# Shaping a nanobody against the MPN domain of Pcryo_2119

Our target is the MPN domain of the UPF0758 protein Pcryo_2119 from Psychrobacter cryohalolentis: GLGRSQMVKDYISTQLRGEPREVFAVLCLDNALNLINFEILFTGGISSCSVCIKHVLRHALSHAASQLIIAHNHPHTDAKPSTADNLLTYELKKACDLIDLSLIDHVIVGRNETLSYAENSLP

Our starting binder is a nanobody: DVQLQESGGGLVQAGGSLRLSCAASGSISSFFVTGWWRQAPGKEREFVARITSGGSILLADSVKGRFTISIDSAENTLALQMNRLKPEDTAVYYCFALEDRAYWGQGTQVTVSS

Co-folded model of the target and the binder:
């Protein structure tokens, strides 16, 4: 199941590897970490804004999710988080906490590697 | 800018009921999510309940079956009906709204005596 970090990274890598442009996806999960829904919500570069976060949360709530993983790719570079990636993750985590929704990981699929925030003790 | 103001708090004996209201300067039924958190003395804030603009409700396990959350569009208020109150429900109750950002009320004290 999606309860193991490597299995989650592999699933996400399979879904996002080969996308020629930067895309942003959300994995909606139940309390037992079963995958409810995987969906690419945005294409193009990631930016942190309240409209984008609200869209992610609306999507999650429409699927009755309890927990989320967000994911995106860096099609031309490594999986190292950018400043914008970190800001988005921080702001989304705060918004999730407010409404009792858990953001449990952010996974970045780089050109040759995949990074998990949770595995690297990232914020 | 959204302003929120709670009312309805007070002192009540265990087993009793209170109804909290939260008035908003904007249309409360149109906010993405509205709800309640509480904070007991010396403890961190604790989620109580939320309701979405589409009517989807989530209650904390500790209050399920005892508390009800609702929106009164005519009065432009968010309500929290609290029944079968217990001493552990004693806290300051905060209304919140999530839209472009989080907005908070000032809080209303609920005290449940045994």
């Amino acid at each position: 199941g999606l309860g193991r970090s490597q299995m989650v990274k592999d699933y996400i890598s399979t879904q996002l590897r080969g996308e020629p442009r930067e895309v942003f996806a959300v994995l909606c999960l139940d309390n037992a970490l079963n995958l409810i829904n995987f969906e690419i919500l945005f294409t193009g570069g990631i930016s942190s804004c309240s409209v984008c976060i609200k869209h992610v949360l609306r999507h999650a709530l429409s699927h009755a999710a309890s927990q989320l993983i967000i994911a995106h790719n860096h099609p031309h570079t490594d999986a190292k988080p950018s400043t914008a990636d970190n800001l988005l993750t921080y702001e989304l985590k705060k918004a999730c906490d407010l409404i009792d929704l858990s953001l449990i990981d952010h996974v970045i699929v780089g050109r040759n590697e995949t990074l998990s925030y949770a595995e690297n003790s990232l914020p | 800018d959204v302003q929120l103001q709670e009312s309805g708090g007070g002192l009540v004996q265990a087993g009793g009921s209170l109804r909290l209201s939260c008035a908003a300067s904007g249309s409360i039924s149109s906010f993405f999510v509205t709800g309640w958190w509480r904070q007991a003395p010396g403890k961190e804030r604790e989620f109580v309940a939320r309701i979405t603009s589409g009517g989807s409700i989530l209650l904390a396990d500790s209050v399920k079956g005892r508390f009800t959350i609702s929106i009164d569009s005519a009065e432009n208020t968010l309500a929290l009906q609290m029944n079968r109150l217990k001493p552990e429900d004693t806290a300051v109750y905060y209304c919140f709204a999530l839209e472009d950002r989080a907005y908070w009320g000032q809080g209303t004290q609920v005290t449940v005596s045994s």

Residues are numbered sequentially along each chain, without an antibody numbering scheme. The structures and effects we discuss all come from computation, not experiment.

Let's look at the site. On the target, helices present Lys54, Leu57, Arg58 and Leu61, along with Leu98 and Ile99, while Asp100 sits in a loop. The binder's Phe32 lies across the first group, and its Glu99 forms a salt bridge with Lys54. Binder Trp37, Phe96, Leu98 and Trp104 gather around target Leu98, with Trp37 also hydrogen bonding to its backbone. Binder Val33 and Phe96 meet target Ile99, and binder Phe47 and Leu58 rest against target Asp100.

Each mutation is made in the binder and judged against the best so far, which we call the working design.

## 1. Aspartate 100 to asparagine

We begin in CDR3, changing aspartate 100 to asparagine, and the predicted interaction with the target is weakened. Neither side chain keeps a steady hold on the target, so the contacts don't explain this. We keep the starting sequence.

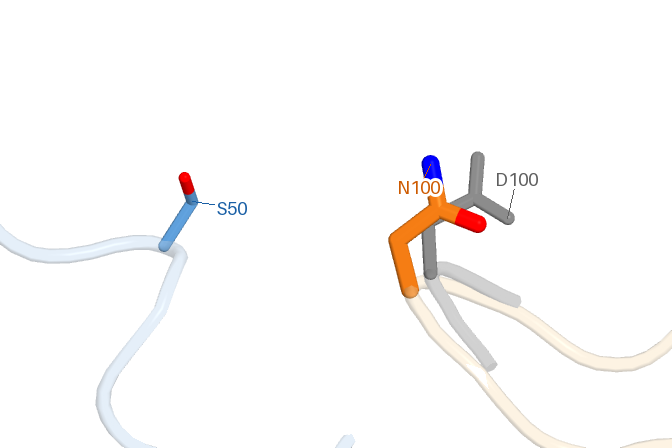
Aspartate 100 to asparagine near target Ser50, with the old side chain gray, the new one orange and the target blue. These views use one predicted model apiece and draw its polar contacts as dashes; only those that persist from model to model count as bonds in the text.

## 2. Phenylalanine 32 to aspartate, valine 33 to isoleucine

With phenylalanine 32 to aspartate and valine 33 to isoleucine in CDR1, the modelled complex is likely far looser. Phe32 covered target Lys54, Leu57, Arg58 and Leu61, and Val33 met Ile99; now no reliable pose emerges. Trading a broad ring for a small charged group could be costly, but we can't separate the mutations. We keep neither.

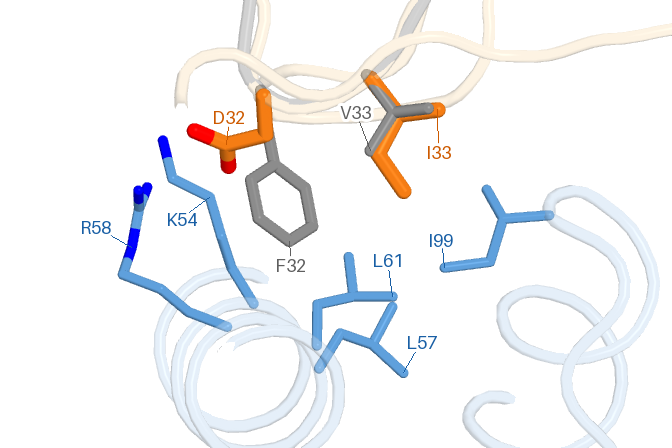
Phenylalanine 32 to aspartate and valine 33 to isoleucine, overlaid on the earlier pose beside target Lys54, Leu57, Arg58, Leu61 and Ile99.

## 3. Arginine 50 to tyrosine

With arginine 50 to tyrosine in CDR2, the binder is expected to bind much less avidly. The arginine only grazed target Leu61 and Ile99. Tyrosine settles against Ile99, but binder Phe32 loses target Leu61 and binder Leu58 loses target Asp100. The rigid ring may gain its contact at its neighbors' expense. Arginine stays.

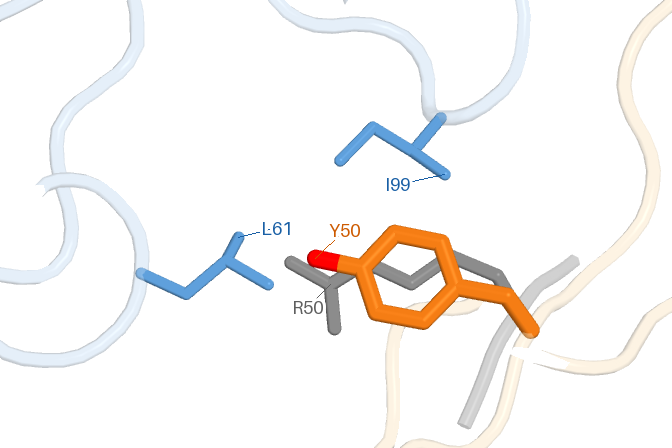
Arginine 50 to tyrosine, with target Leu61 and Ile99.

## 4. Glutamate 99 to arginine

For glutamate 99 to arginine in CDR3, the prediction is a far looser binder. The glutamate paired with target Lys54, and the variant cannot be placed with confidence. Presumably we have replaced an attraction with two positive charges facing each other. We discard it.

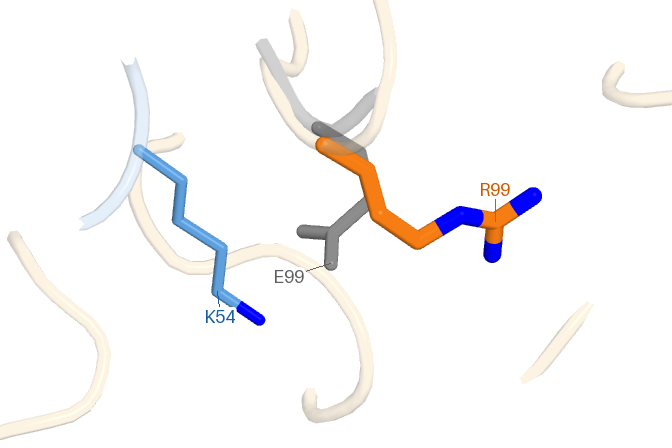
Glutamate 99 to arginine, with target Lys54.

## 5. Serine 53 to leucine, leucine 58 to proline

Serine 53 to leucine with leucine 58 to proline, both in CDR2, is a large loss for predicted binding. Ser53 skimmed target Arg58 and Leu58 leaned on target Asp100; the variant has no dependable pose. Proline restricts the backbone and removes a hydrogen-bond donor, though either mutation could be responsible. Both are dropped.

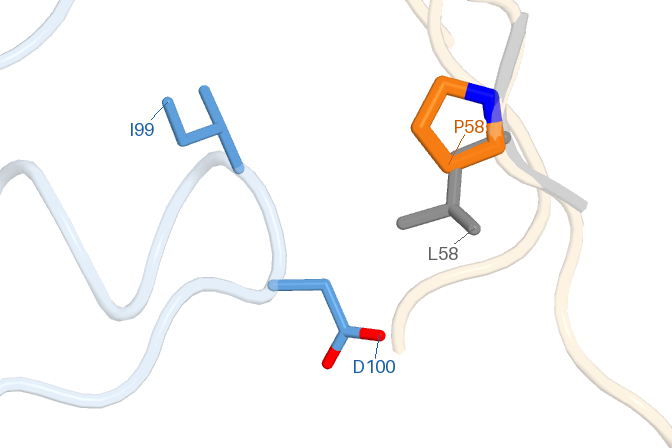
Leucine 58 to proline, overlaid on the earlier pose beside target Ile99 and Asp100.

## 6. Phenylalanine 32 to tyrosine, valine 33 to proline

With phenylalanine 32 to tyrosine and valine 33 to proline, the computed interaction is greatly weakened. No trustworthy pose shows whether CDR1 still reaches the target's Lys54 to Leu61 stretch or Ile99. Tyrosine adds only a hydroxyl, while proline may reshape the loop, so this doesn't tell us how tyrosine alone would fare. We keep neither.

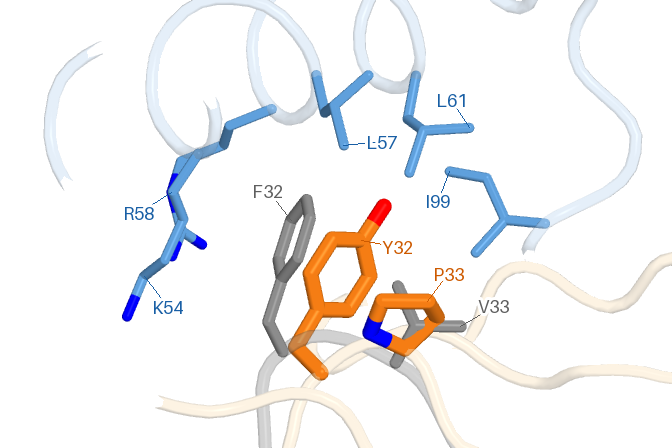
Phenylalanine 32 to tyrosine and valine 33 to proline, overlaid on the earlier pose beside target Lys54, Leu57, Arg58, Leu61 and Ile99.

## 7. Glutamate 99 to leucine, alanine 102 to serine

The complex bearing glutamate 99 to leucine and alanine 102 to serine is predicted to be far looser, and its pose is uncertain. Leucine cannot replace the salt bridge to target Lys54, whereas Ala102 only brushed target Leu98. The missing charge is the natural suspect, although this pair doesn't isolate it. The working design stands.

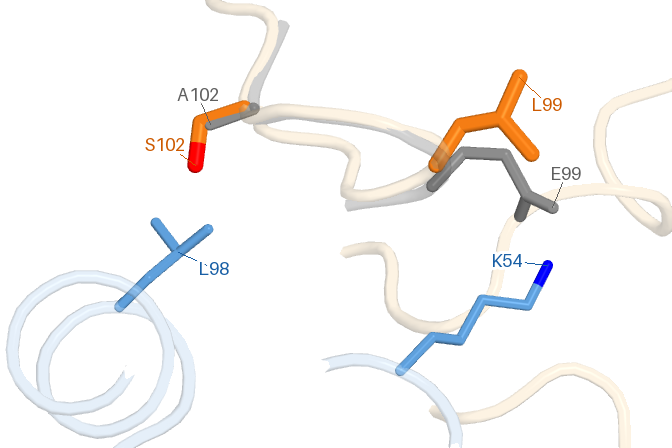
Glutamate 99 to leucine and alanine 102 to serine, overlaid on the earlier pose beside target Lys54 and Leu98.

## 8. Leucine 58 to lysine

With leucine 58 to lysine, the modelled binder may well bind more avidly. Leucine simply rested against target Asp100. Lysine keeps that packing and adds a salt bridge and a hydrogen bond to the aspartate's backbone. Its carbon chain seems to do leucine's job while its charged tip satisfies an acidic partner. This becomes our working design.

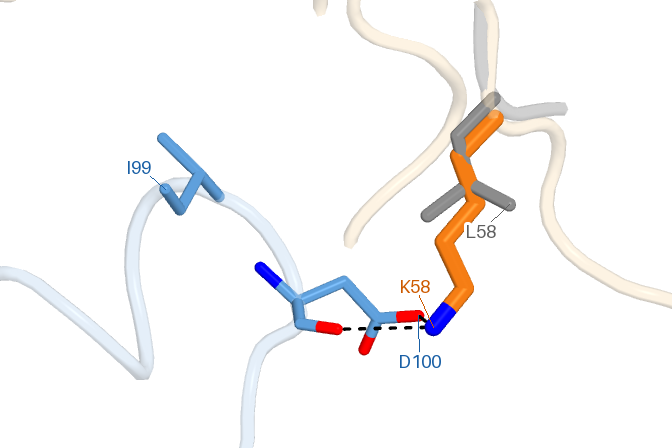
Leucine 58 to lysine, with target Ile99 and Asp100.

## 9. Phenylalanine 32 to glutamate

For phenylalanine 32 to glutamate, we get a prediction of much looser binding. Glutamate still lies against target Lys54 and Arg58, even forming a salt bridge with Arg58, but it gives up Leu57 and Leu61. Binder Thr52, Leu98 and Glu99 pick up packing on target Leu61, Leu57 and Lys54, respectively. Apparently none of this replaces the ring's hydrophobic cover, so phenylalanine stays.

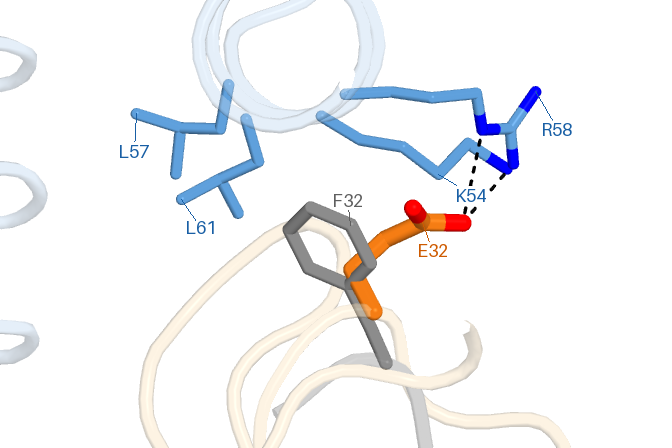
Phenylalanine 32 to glutamate, with target Lys54, Leu57, Arg58 and Leu61.

## 10. Leucine 98 to valine

Leucine 98 to valine in CDR3 is a large computed loss for binding. Both side chains sit against the target's own Leu98, so the contacts alone don't account for it. Valine is shorter and branches nearer the backbone, and may fill the space less well. We keep leucine.

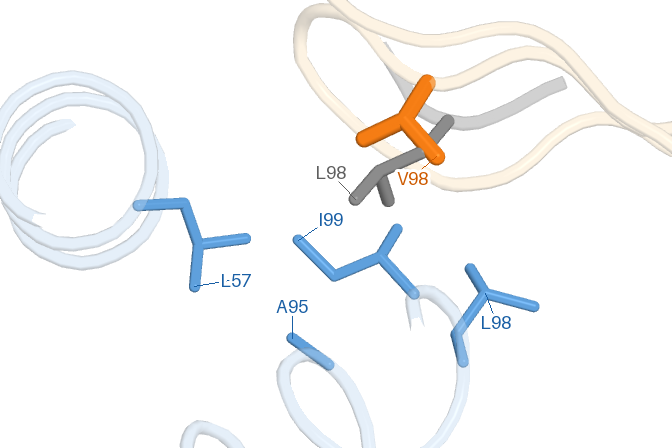
Binder leucine 98 to valine, with target Leu57, Ala95, Leu98 and Ile99.

## 11. Serine 53 to aspartate, glutamate 99 to aspartate

With serine 53 to aspartate and glutamate 99 to aspartate, the predicted interaction is strengthened. Ser53 has no steady partner in the working design, but Asp53 forms a salt bridge with target Arg58. Asp99, though shorter than glutamate, keeps the bridge to target Lys54. The added charge pair is a plausible explanation, but neither mutation is tested alone. We carry both forward.

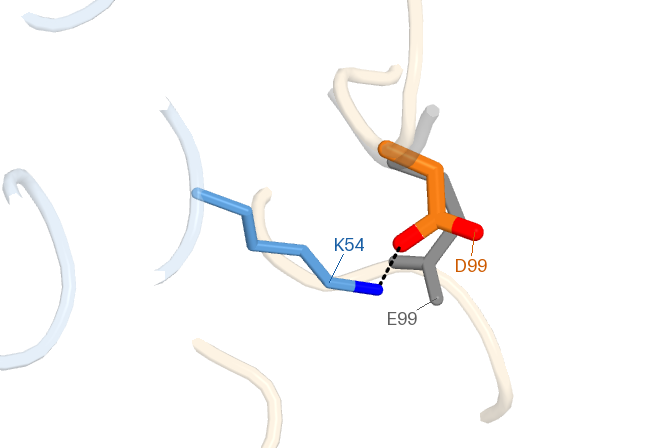
Glutamate 99 to aspartate, with target Lys54.

## 12. Lysine 58 to arginine

The complex bearing lysine 58 to arginine is predicted to be about as tight as with the working design. Arginine reproduces the packing, salt bridge and backbone hydrogen bond with target Asp100. That suggests either long, positive side chain will serve. We stay with lysine.

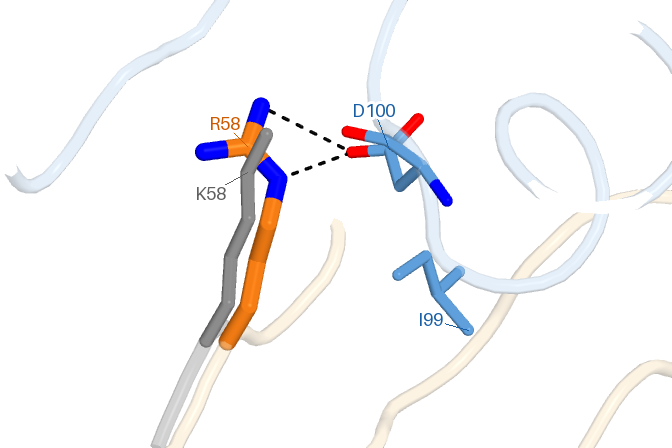
Lysine 58 to arginine, with target Ile99 and Asp100.

## 13. Phenylalanine 32 to isoleucine

With phenylalanine 32 to isoleucine, the binder is expected to bind less avidly. Isoleucine holds target Lys54, Leu57 and Arg58 but lets go of Leu61, which binder Thr52 now meets. Remember that glutamate also lost Leu61. Being hydrophobic seems to help, but the ring's reach appears to matter too. We keep phenylalanine.

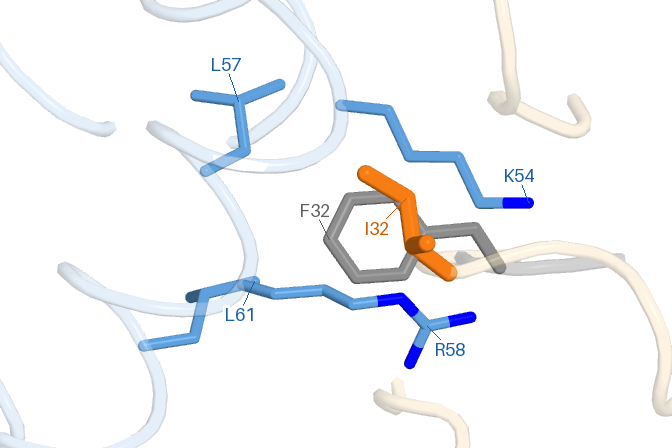
Phenylalanine 32 to isoleucine, with target Lys54, Leu57, Arg58 and Leu61.

## 14. Threonine 52 to serine

For threonine 52 to serine in CDR2, the prediction is a tighter binder. Both residues only graze target Leu61. The difference appears nearby, where binder Arg50 now lies against target Ile99 and hydrogen bonds to its backbone. Removing a methyl group may give that arginine room to settle. Ser52 joins the working design.

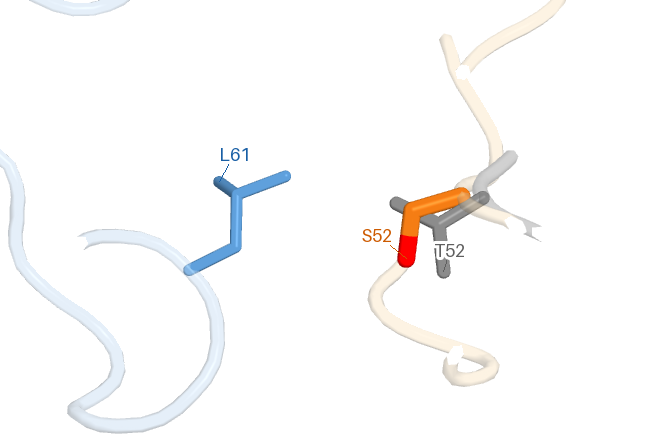
Threonine 52 to serine, with target Leu61.

## 15. Leucine 98 to serine, aspartate 99 to glutamine

Leucine 98 to serine with aspartate 99 to glutamine is a large loss for predicted binding, and leaves no credible pose. Serine removes the hydrophobic bulk facing target Leu98, and glutamine removes the charge facing target Lys54. Both fit earlier results at these positions, but we can't divide the blame. Neither is kept.

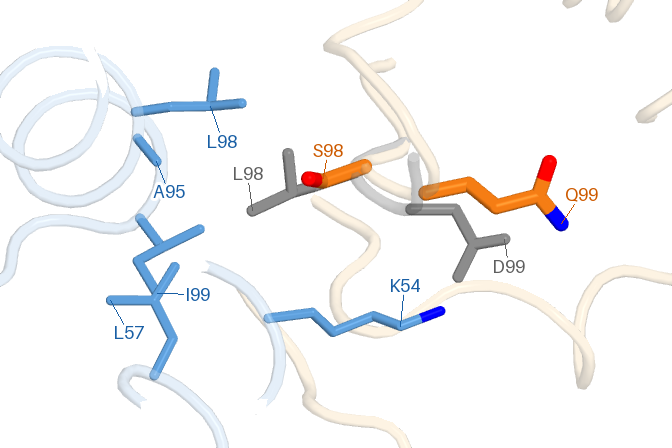
Leucine 98 to serine and aspartate 99 to glutamine, overlaid on the earlier pose beside target Lys54, Leu57, Ala95, Leu98 and Ile99.

## 16. Glycine 54 to serine

In the glycine 54 to serine variant, the computed interaction is essentially preserved. This CDR2 position has no lasting target contact either way, so a small added side chain probably has little to gain or disturb. Glycine stays.

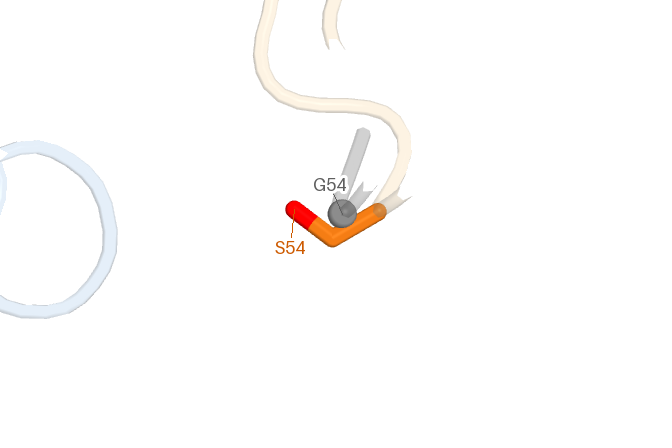
Glycine 54 to serine, with no target residue close enough to show.

## 17. Phenylalanine 32 to histidine, phenylalanine 96 to tryptophan

The complex bearing phenylalanine 32 to histidine and phenylalanine 96 to tryptophan is predicted to be far looser, with no reliable pose. Histidine offers a smaller, more polar ring to target Leu57 and Leu61. Tryptophan may crowd the space where Phe96, in CDR3, met target Leu98 and Ile99. Either could be responsible, and we keep neither.

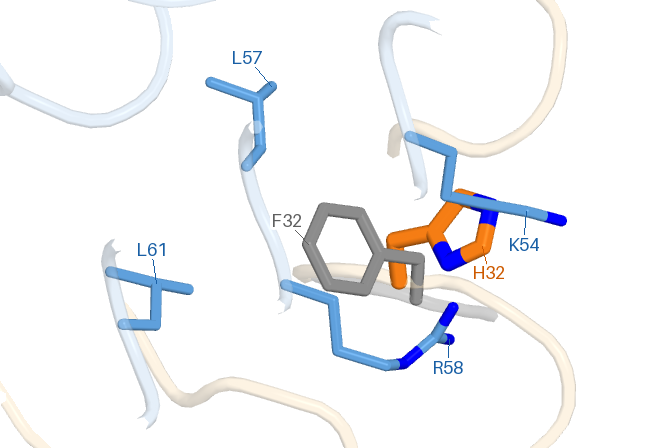
Phenylalanine 32 to histidine, overlaid on the earlier pose beside target Lys54, Leu57, Arg58 and Leu61.

## What this target wants

Our best is design 14: DVQLQESGGGLVQAGGSLRLSCAASGSISSFFVTGWWRQAPGKEREFVARISDGGSIKLADSVKGRFTISIDSAENTLALQMNRLKPEDTAVYYCFALDDRAYWGQGTQVTVSS

It carries threonine 52 to serine, serine 53 to aspartate, leucine 58 to lysine and glutamate 99 to aspartate. Its interface is confidently modelled, and it is predicted to bind far better than the start.

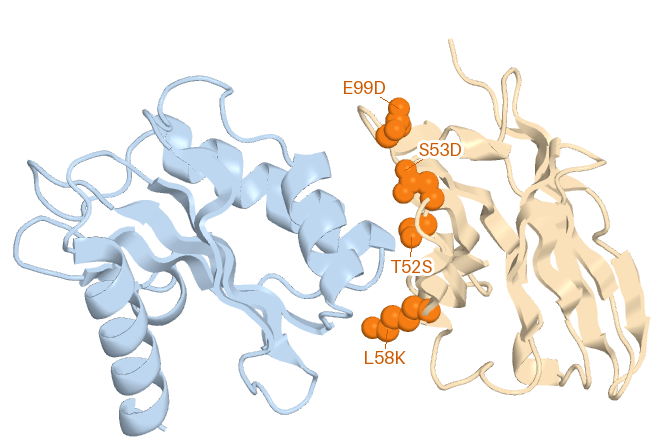
The final complex, with the target pale blue, the binder pale orange and the mutated side chains as orange spheres.

The predictions favor a hydrophobic center. That means phenylalanine at binder position 32, spanning the target helix from Lys54 to Leu61, and leucine at binder position 98. The binder's Val33, Trp37, Phe47, Phe96 and Trp104 complete the cover over target Leu98 and Ile99, though none is varied alone.

Around that center, they favor complementary charges: an acid at binder position 99 for target Lys54, lysine or arginine at 58 for target Asp100, and probably aspartate at 53 for target Arg58. They also favor serine at 52, with binder Arg50 reaching the backbone of target Ile99.

What they advise against is shrinking the hydrophobic side chains at 32 and 98, putting tyrosine at 50, or reversing, and probably removing, the charge at 99. Here a new salt bridge appears to pay when it adds to the packing, and not when it costs the hydrophobic cover.